# An antibody Fv against 6-carboxy-5,6,7,8-tetrahydropterin synthase

The starting design was a 234-residue antibody Fv that could not be placed reliably on its target, 6-carboxy-5,6,7,8-tetrahydropterin synthase from Maricaulaceae. All structures and binding effects described here were computed, and none was measured.

Target sequence: MMLISAQVNIEAAHFTPFGADDDARRQIHGHSYLVRAWVAAEPGVEDLDRLRDDLTTVAQPLDHALLNEVEGLAGPSMEAIADFVAQRLAPLWPGLRKVSVARPTLGYEVIRELV

Starting design: VH: EVQLVQSGAEVKKPGASVKVSCKASGYTFTDSHMHWVRQAPGQGLEWIGYIKPINGDTTYRRKFQGRVTMTADTSTSTVYMELSSLRSEDTAVYYCARKYGIPGRSTGLAYWGQGTLVTVSS VL: DVQVTQSPSSLSASVGDRVTITCRSSQSVYYFRLRQRLSWYLHKPGKAPQLLIYEASKRASGVPDRFSGSGSGTDFTLTISSLQPEDFATYYCQQGSIGTYTFGQGTKVEIK

Predicted structure:
């Protein structure tokens, strides 16, 4: 059995949580994220293009977005982004094995594995 | 189709509270944020805040902090906005509103309730 | 709070006129490569506001192409290329760049 993968870059921002003492000092932080998905599949060129297109589509609500206000996103974390993508990609790709979200400039990566 | 249906008009005395409801249908209630906007007579539109129905988190405009409370009831797909310590300048039409469609990242409020007139009279 | 100022506050125009309304935000609505979080609305008495433009320049579904939005950063323009009888209304810009939302004071477009 082979794994195929695709990736997409997104640009997104978030702000620190509101609090009565915090709202005068809100800061917006922007990051580049690399989102990847791996699927168990028989190899084919059209499958790779479809995976990339589907990944791009499910990640689109996150791209150039204020993550705090993305509907369906639990929070502005890499873990929440991975979950958001996995939840939307899994119905399209029953063989989905994992999704990762990385911040390449820091070398940080979160991987969500599916059973 | 997305529909937002609000409760009926209210008449209140200064110092009282009002609670306006907004019943949602045609989409996944817990995934969408609900905004509240008002317009006083002869005035422009004024954003009040929003609630995230999935967890009850709210963001209020600073002007209303301490006087506004928004809640959501997922069993009835209904959001409530309560405004306390009413004054005559709180007389307005109050709208619930929701952002545009499947790219839910837009700031544009495309779906609006019919409005609820709240009159505060001395 | 981010302040949003529209100009003019009102104008008189005839059917067929080109109308231009400006909106200035006290802070940039373009942060960290975010989509510009600036919207335009049409509002008539007794009706709910109608979204015309989102992301500074994109028309909402069903909005005629005589409506266009332009600008970036702090300065934005709504243009109506040829005014129609149904376009006499009050227009609002709205920003949401920092997670709170602010409407402009409105621009009333009246028949001349």
């Amino acid at each position: 059995m082979m794994l195929i993968s695709a990736q997409v870059n997104i640009e997104a921002a978030h702000f620190t949580p509101f609090g009565a003492d915090d709202d005068a000092r809100r800061q917006i932080h922007g990051h580049s994220y690399l989102v990847r998905a791996w699927v168990a599949a028989e190899p084919g060129v059209e499958d790779l293009d479809r995976l990339r297109d589907d990944l791009t589509t499910v990640a689109q609500p996150l791209d150039h977005a204020l993550l705090n206000e993305v509907e369906g996103l639990a929070g502005p974390s890499m873990e929440a982004i991975a979950d958001f993508v996995a939840q939307r990609l899994a119905p399209l790709w029953p063989g989905l094995r994992k999704v990762s979200v990385a911040r390449p400039t820091l070398g940080y990566e979160v991987i969500r594995e599916l059973v | 189709e997305v529909q937002l249906v609000q409760s009926g008009a209210e008449v209140k005395k200064p110092g009282a509270s009002v609670k306006v409801s907004c019943k949602a249908s045609g989409y996944t209630f817990t995934d969408s944020h609900m905004h509240w906007v008002r317009q006083a007579p002869g005035q422009g539109l004024e954003w009040i805040g929003y609630i995230k129905p999935i967890n009850g988190d709210t963001t209020y405009r600073r002007k209303f902090q301490g006087r506004v409370t928004m809640t959501a009831d997922t069993s009835t797909s209904t959001v409530y906005m309560e405004l306390s310590s009413l004054r005559s300048e709180d007389t307005a039409v109050y709208y619930c509103a929701r952002k545009y469609g499947i790219p839910g990242r837009s700031t544009g409020l495309a779906y609006w309730g019919q409005g609820t007139l709240v009159t505060v009279s001395s | 709070d981010v302040q949003v100022t529209q100009s003019p506050s009102s104008l008189s125009a005839s059917v067929g006129d080109r109308v231009t309304i400006t909106c200035r935000s006290s802070q940039s609505v373009y942060y960290f490569r975010l989509r510009q979080r600036l919207s335009w609305y049409l509002h008539k008495p007794g009706k709910a506001p109608q979204l015309l433009i989102y992301e500074a320049s994109k028309r909402a579904s069903g909005v005629p192409d005589r409506f266009s939005g332009s600008g970036s950063g702090t300065d934005f323009t709504l243009t109506i290329s040829s005014l129609q009888p149904e376009d006499f209304a009050t227009y609002y810009c709205q920003q949401g760049s920092i997670g709170t939302y602010t409407f402009g004071q409105g621009t009333k477009v009246e028949i001349k």

Numbering runs sequentially along each chain and follows no antibody scheme. Binder residues are labelled VH or VL, and unlabelled residues belong to the target. Each candidate was made from, and compared with, the best design so far, called the parent.

## CDR-L3 and the CDR1 loops

The first candidate, VL Gly99→Tyr + VL Tyr101→Val, was disfavored by the calculation. It put a ring at a flexible position in CDR-L3 and removed another nearby. Neither parent nor candidate had a dependable pose, so contacts could not explain the result.

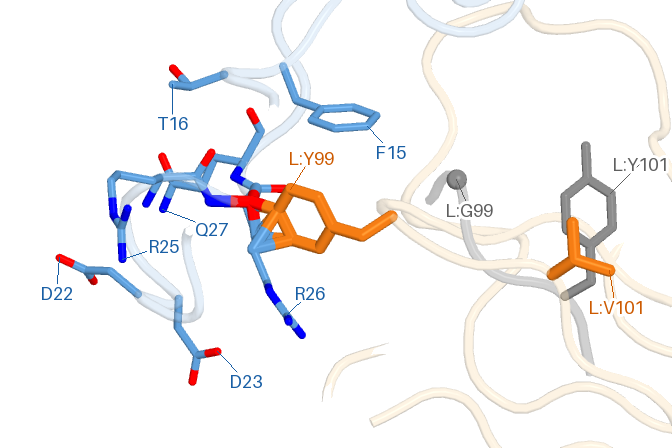
VL Gly99→Tyr + VL Tyr101→Val, with old side chains in gray, new ones in orange, and target residues including Phe15 and Arg26 in blue. Only one of the repeated predictions is pictured each time, with dashes for its possible hydrogen bonds; some don't hold up in repeat predictions, and the text doesn't count them.

With VL Ile98→Val + VL Gly99→Ser, predicted binding was reduced. These milder changes to the same loop shortened a hydrophobic side chain and added a small polar one, leaving the placement uncertain.

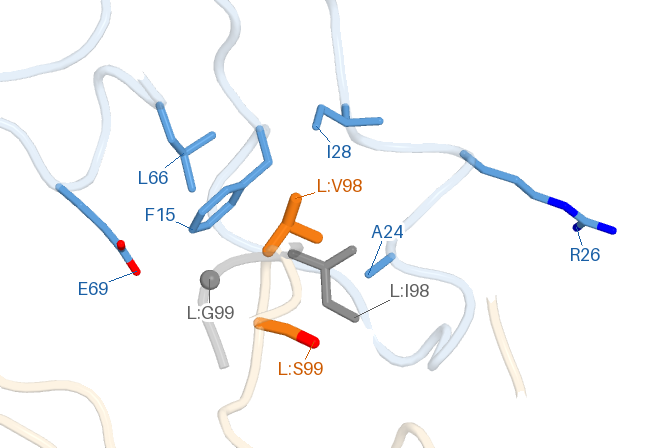
VL Ile98→Val + VL Gly99→Ser, with target Phe15, Arg26 and Ile28.

VH Ser32→Glu + VL Leu34→Gly weakened the modelled interaction. CDR-H1 gained a negative charge and CDR-L1 lost a hydrophobic side chain, but no reliable pose emerged to show which mattered.

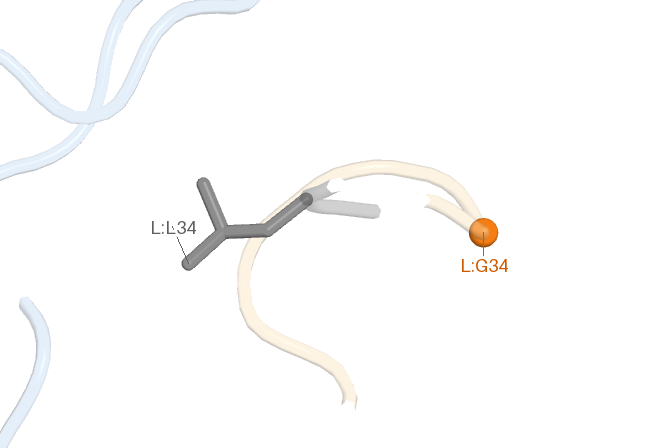
VL Leu34→Gly, with the parent laid onto the new pose and no target residue near enough to draw.

The calculation disfavored VH Asp31→Asn + VL Ile98→Gln + VL Gly99→Leu. Removing a charge from CDR-H1 and moving hydrophobic bulk along CDR-L3 did not settle the Fv, and the starting design remained the parent.

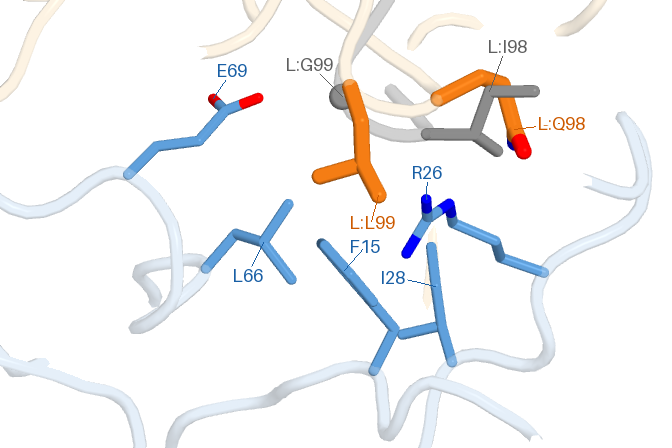
VL Ile98→Gln + VL Gly99→Leu, with target Phe15, Ile28 and Leu66.

## CDR-H1 and CDR-L1

VH His33→Asn + VL Tyr31→Phe + VL Thr100→Tyr greatly improved predicted binding, and this candidate became the parent. The Fv now had a defined pose. In CDR-H1, VH Asn33 hydrogen-bonded to the backbone of Glu69, lay against Glu71 and bonded to it through its own backbone. In CDR-L1, VL Phe31 rested against Ala12, Ala13, Gly30 and His64, while VL Tyr100 in CDR-L3 lay along Arg26 and hydrogen-bonded to it.

A compact amide suits exposed backbone, phenylalanine can cover a surface without burying a hydroxyl, and tyrosine offers arginine both a flat face and a polar partner. Any of these could have contributed.

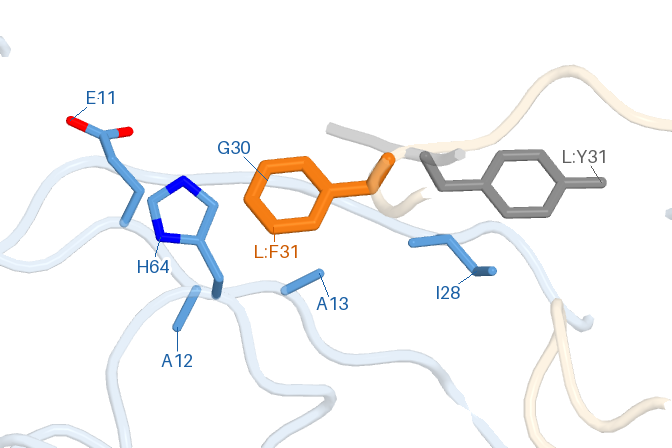
VL Tyr31→Phe, with target Ala12, Ala13, Gly30 and His64.

VH Asn33→His + VL Phe31→Pro + VL Arg37→Leu made the modelled interaction much weaker. The defined pose disappeared, along with the hydrogen bonds of VH Asn33, the aromatic packing of VL Phe31 and a salt bridge from VL Arg37, in CDR-L1, to Glu69. Their separate costs could not be told apart.

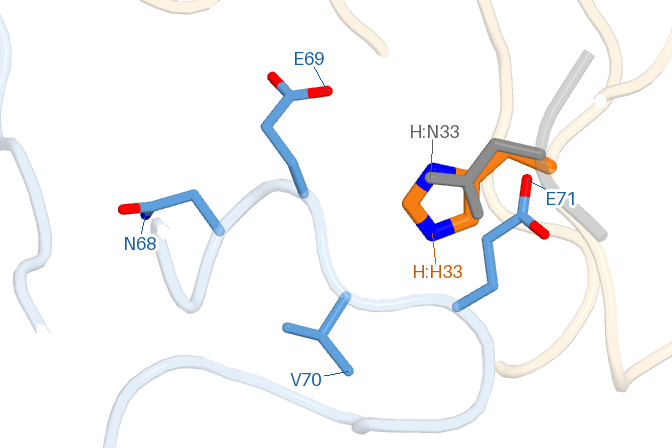
VH Asn33→His, with target Asn68, Glu69, Val70 and Glu71.

VL Phe32→Met + VL Lys58→Thr was favored by the calculation, and both mutations were carried forward. VL Phe32 had leaned on Leu66, whereas the methionine reached Glu11, Ala12 and His64. A flexible chain may have followed this surface better than a rigid ring. VL position 58, in CDR-L2, made no lasting contact before or after, so methionine was the likelier cause, although it was not tested alone.

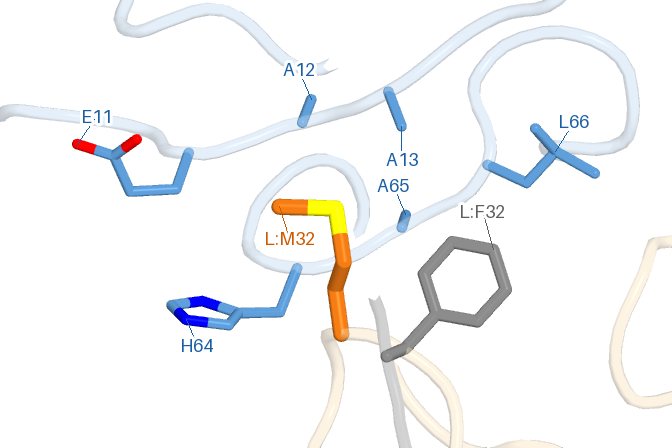
VL Phe32→Met, with target Glu11, Ala12, His64 and Leu66.

## The target surface from Gln60 to Ala74

Predicted binding was reduced by VH Asn55→Leu + VH Lys99→Tyr. In CDR-H2, the leucine only grazed Ala74, against which asparagine had packed. In CDR-H3, the tyrosine turned a marginal contact with Glu69 into packing and a hydrogen bond. However, the pose shifted: VH Asn33 lost its hold on Glu69 and Glu71, and VH Asp31, while gaining a backbone bond to Gly72, came against the like-charged Glu71. The new contacts apparently did not repay these costs.

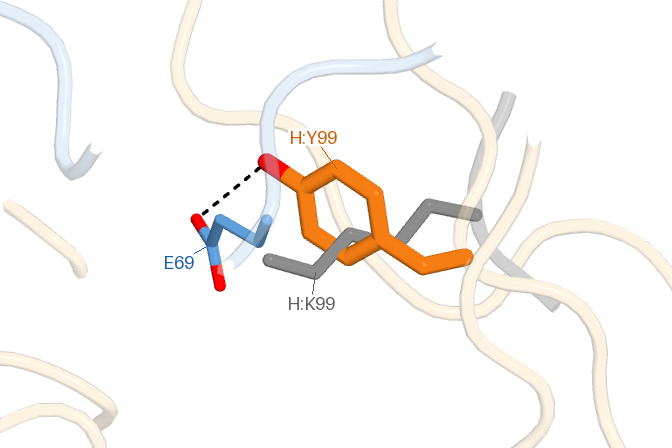
VH Lys99→Tyr and target Glu69, with the parent laid onto the new pose.

VH Asn33→His + VL Met32→Phe, which restored two starting residues, was strongly disfavored by the calculation. Histidine touched Glu69 but made none of asparagine's hydrogen bonds, and phenylalanine met Ala13 and Gly30 instead of methionine's partners. VH Lys52 also lost its bonds to the backbone of Val70 and Leu73, although VH Lys99 gained a salt bridge to Glu69. Since an earlier parent had accommodated VL Phe32, the bulkier histidine was a plausible source of much of the loss.

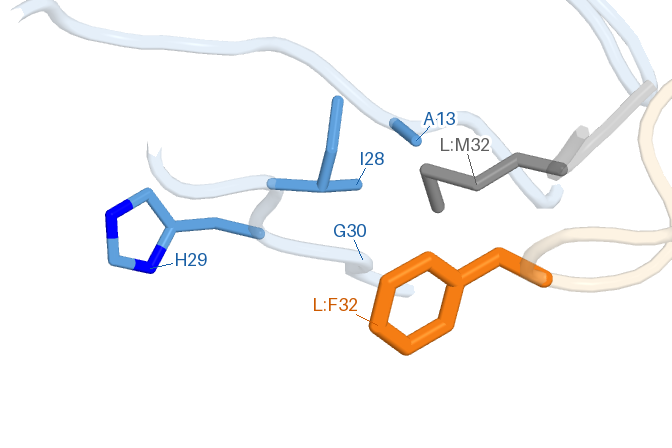
VL Met32→Phe with target Ala13, Ile28 and Gly30, the parent being laid onto the new pose.

With VH Ile54→His + VH Asn55→Thr + VH Pro103→Leu, the modelled interaction became much weaker. VH Ile54 had covered Gly72 and Ala74, and histidine kept only Ala74. Threonine preserved its predecessor's contact with Ala74, while the leucine in CDR-H3 remained peripheral, near Pro61. VH Lys52 lost its bond to the Val70 backbone, suggesting a poorer fit of CDR-H2, though losing proline's rigidity may also have mattered.

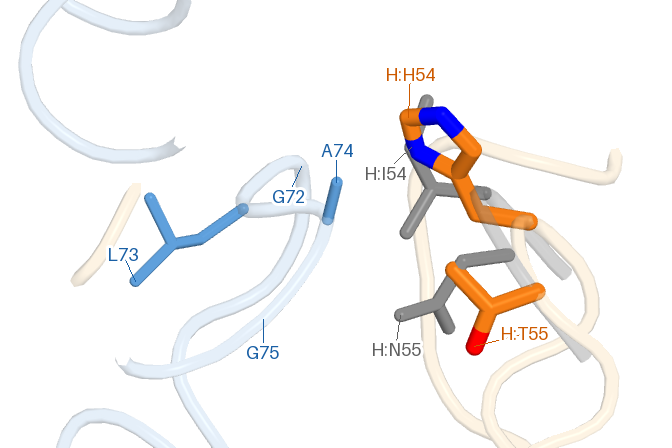
VH Ile54→His + VH Asn55→Thr, with target Gly72, Leu73 and Ala74.

VH Thr59→Tyr + VH Gly104→Asn + VL Arg37→Ser reduced predicted binding. Both VH positions had scarcely reached the target. Now the tyrosine packed against Phe15 and Asn68 and hydrogen-bonded to the latter, while the asparagine bonded to the Gln60 backbone. Serine, however, gave up the salt bridge to Glu69. That charge pair was possibly worth more than all the added contacts.

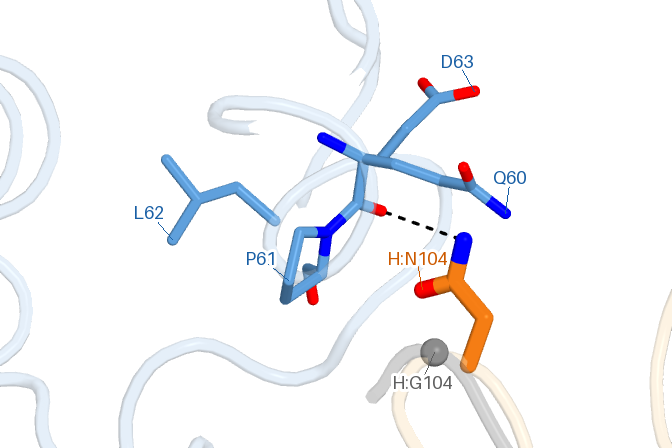
VH Gly104→Asn, with target Gln60 and Pro61.

VH Asp31→Glu + VH Ser32→Lys strengthened the modelled interaction, and the pair passed into the parent. VH position 31 stayed at the fringe of Glu71 and Gly72. At VH position 32, serine's hydrogen bond to Glu71 gave way to packing by lysine, whose charge may have suited this acidic patch even though no salt bridge appeared. The benefit could also have been indirect, because VH Asn55 gained a bond to the Ala74 backbone and VH Pro103 settled against Pro61.

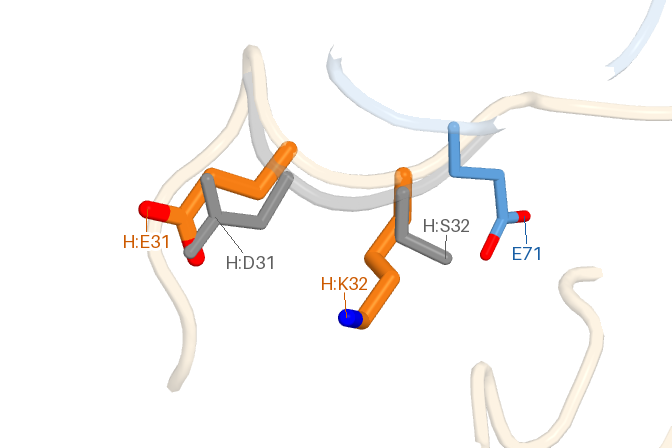
VH Asp31→Glu + VH Ser32→Lys, with target Glu71.

## CDR-H2 and the CDR3 loops

For VH Tyr50→Asn + VH Gly104→Phe + VL Tyr100→Pro, predicted binding was sharply reduced. VH Tyr50 had rested on Glu69, and VL Tyr100 on Phe15 and Arg26, but neither smaller replacement kept a steady contact. The phenylalanine reached Thr57 and Gln60, while the pose shifted and VH Pro103 left Pro61. A new ring at the edge seemingly could not replace the two that were removed.

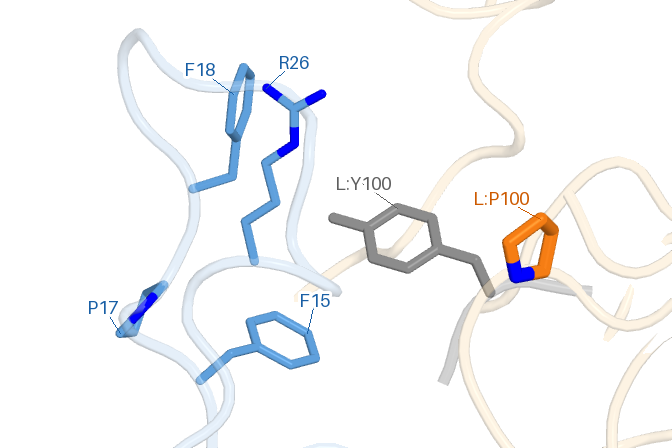
VL Tyr100→Pro, with target Phe15 and Arg26.

VH Asn55→Tyr + VH Gly101→Pro was heavily disfavored by the calculation. Tyrosine lay against Leu73 and Ala74 but lacked asparagine's hydrogen bond to the backbone, and proline lost glycine's faint contact with Glu71. Although VH Lys32 gained a salt bridge to Glu71, packing was lost at VH Lys52, VH Ile54 and VH Pro103. Either extra bulk in CDR-H2 or a constrained CDR-H3 backbone could have been responsible.

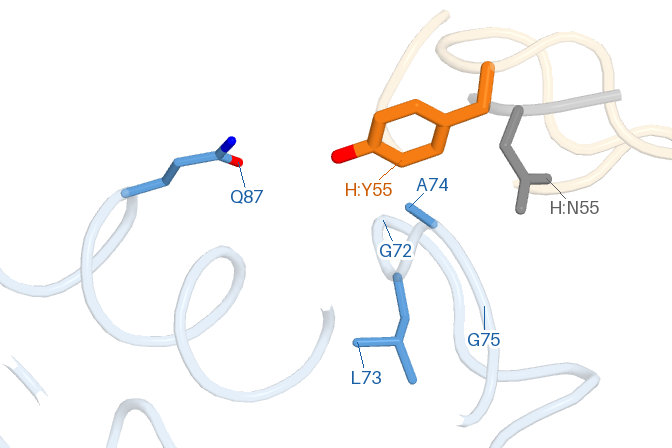
VH Asn55→Tyr, with target Leu73 and Ala74.

VH Ile54→Val + VH Thr59→Asn + VL Ile98→Ala left predicted binding essentially unchanged, and the parent was kept. Valine covered Gly72 and Ala74 as isoleucine had. Asparagine retained the contact with Phe15 and added a hydrogen bond to Arg26, while alanine withdrew from most of the contact with Ile28. VL Tyr100 lost its packing against Arg26, and VL Tyr101 its bond to Glu69. Gains and losses may have cancelled.

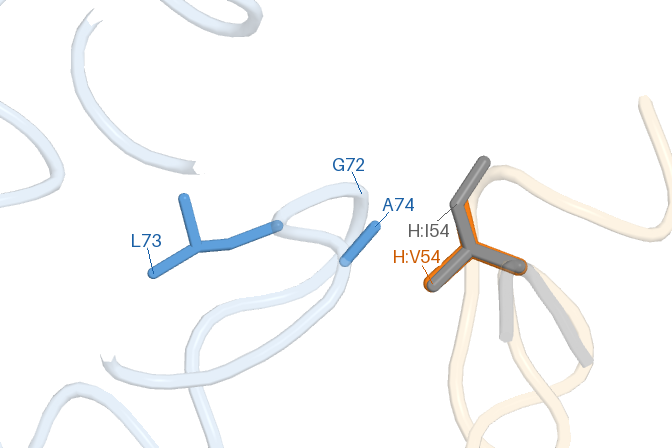
VH Ile54→Val, with target Gly72, Leu73 and Ala74.

With VH Thr30→Asn + VL Gly99→Asn, the modelled interaction grew weaker. The VH mutation gave up only a glancing contact with Gly72. VL Asn99 packed against Phe15 and Leu66, where glycine had made little contact, but neighbouring VL Tyr100 no longer lay against Arg26. Every candidate that replaced VL Gly99 had been disfavored, hinting that the loop needed glycine's small size or flexibility, although other mutations were always present.

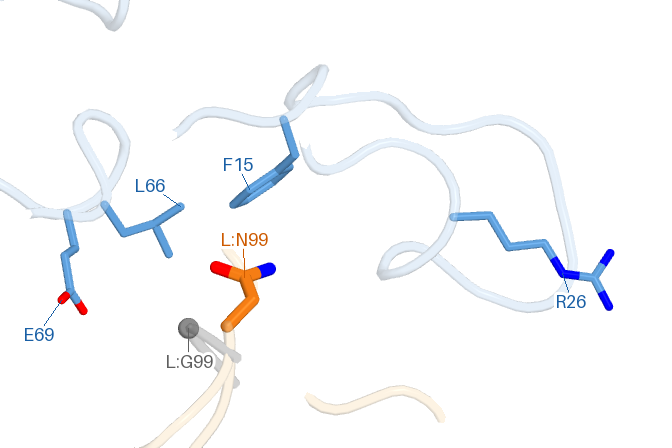
VL Gly99→Asn, with target Phe15, Arg26 and Leu66.

VH Lys52→Arg + VH Pro103→Ile greatly reduced predicted binding. Arginine kept lysine's bonds to the backbone of Asn68, Val70 and Leu73, and isoleucine still met Pro61, so the direct contacts did not explain the loss. Elsewhere, the framework residue VH Arg62 gained a salt bridge to Asp21 but lost packing against Asp22, as did VH Asn55 against Ala74 and VL Tyr100 against Arg26.

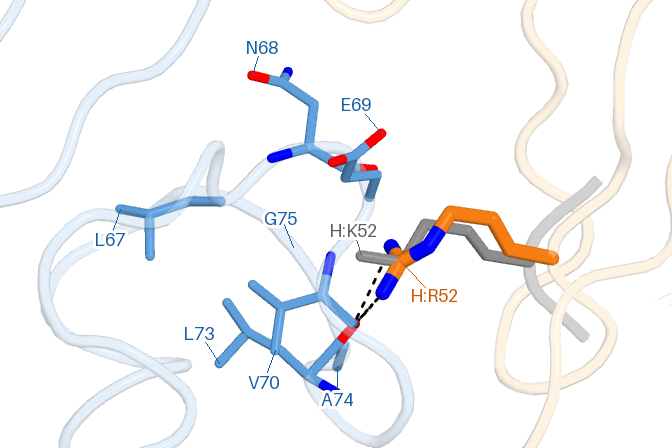
VH Lys52→Arg, with target Asn68, Val70 and Leu73.

## The interface as a whole

The best design combined VH Asp31→Glu + VH Ser32→Lys + VH His33→Asn with VL Tyr31→Phe + VL Phe32→Met + VL Lys58→Thr + VL Thr100→Tyr. Its predicted binding was far better than that of the starting design, and its interface was modelled with confidence.

Final design: VH: EVQLVQSGAEVKKPGASVKVSCKASGYTFTEKNMHWVRQAPGQGLEWIGYIKPINGDTTYRRKFQGRVTMTADTSTSTVYMELSSLRSEDTAVYYCARKYGIPGRSTGLAYWGQGTLVTVSS VL: DVQVTQSPSSLSASVGDRVTITCRSSQSVYFMRLRQRLSWYLHKPGKAPQLLIYEASTRASGVPDRFSGSGSGTDFTLTISSLQPEDFATYYCQQGSIGYYTFGQGTKVEIK

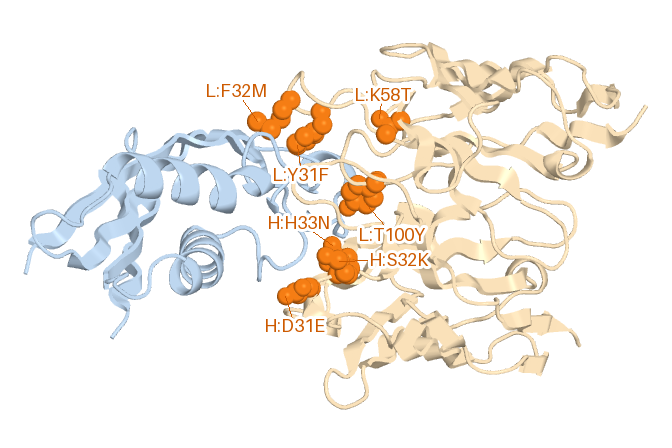
The final complex, with the target in pale blue, the binder in pale orange and side chains that differ from the start as orange spheres.

The predictions favored a binder that met the target's Asn68 to Ala74 segment with well-placed polar groups. VH Asn33, VH Lys52 and VH Asn55 bonded to its backbone. Glu69 took a positive charge from VL Arg37, a ring from VH Tyr50 and a hydrogen bond from VL Tyr101, while VH Lys32 lay against Glu71. A branched hydrophobic residue at VH position 54, isoleucine or apparently valine, covered Gly72 and Ala74.

Around this centre, they favored hydrophobic CDR-L1 side chains near His64, with VL Phe31 finally also on Ala65 and Leu66 and the flexible VL Met32 on Glu11 and Ala12. Phe15 and Arg26 were met by an aromatic residue, VL Tyr100.

Mutations always came in groups, so the cautions for single positions are inferences. The predictions went against histidine at VH position 33, loss of VL Arg37 or the contacting tyrosines, and replacement of VH Asn55, VH Pro103 or the CDR3 glycines that were varied. They generally favored preserving the backbone hydrogen bonds and the Glu69 salt bridge over adding contacts with larger side chains.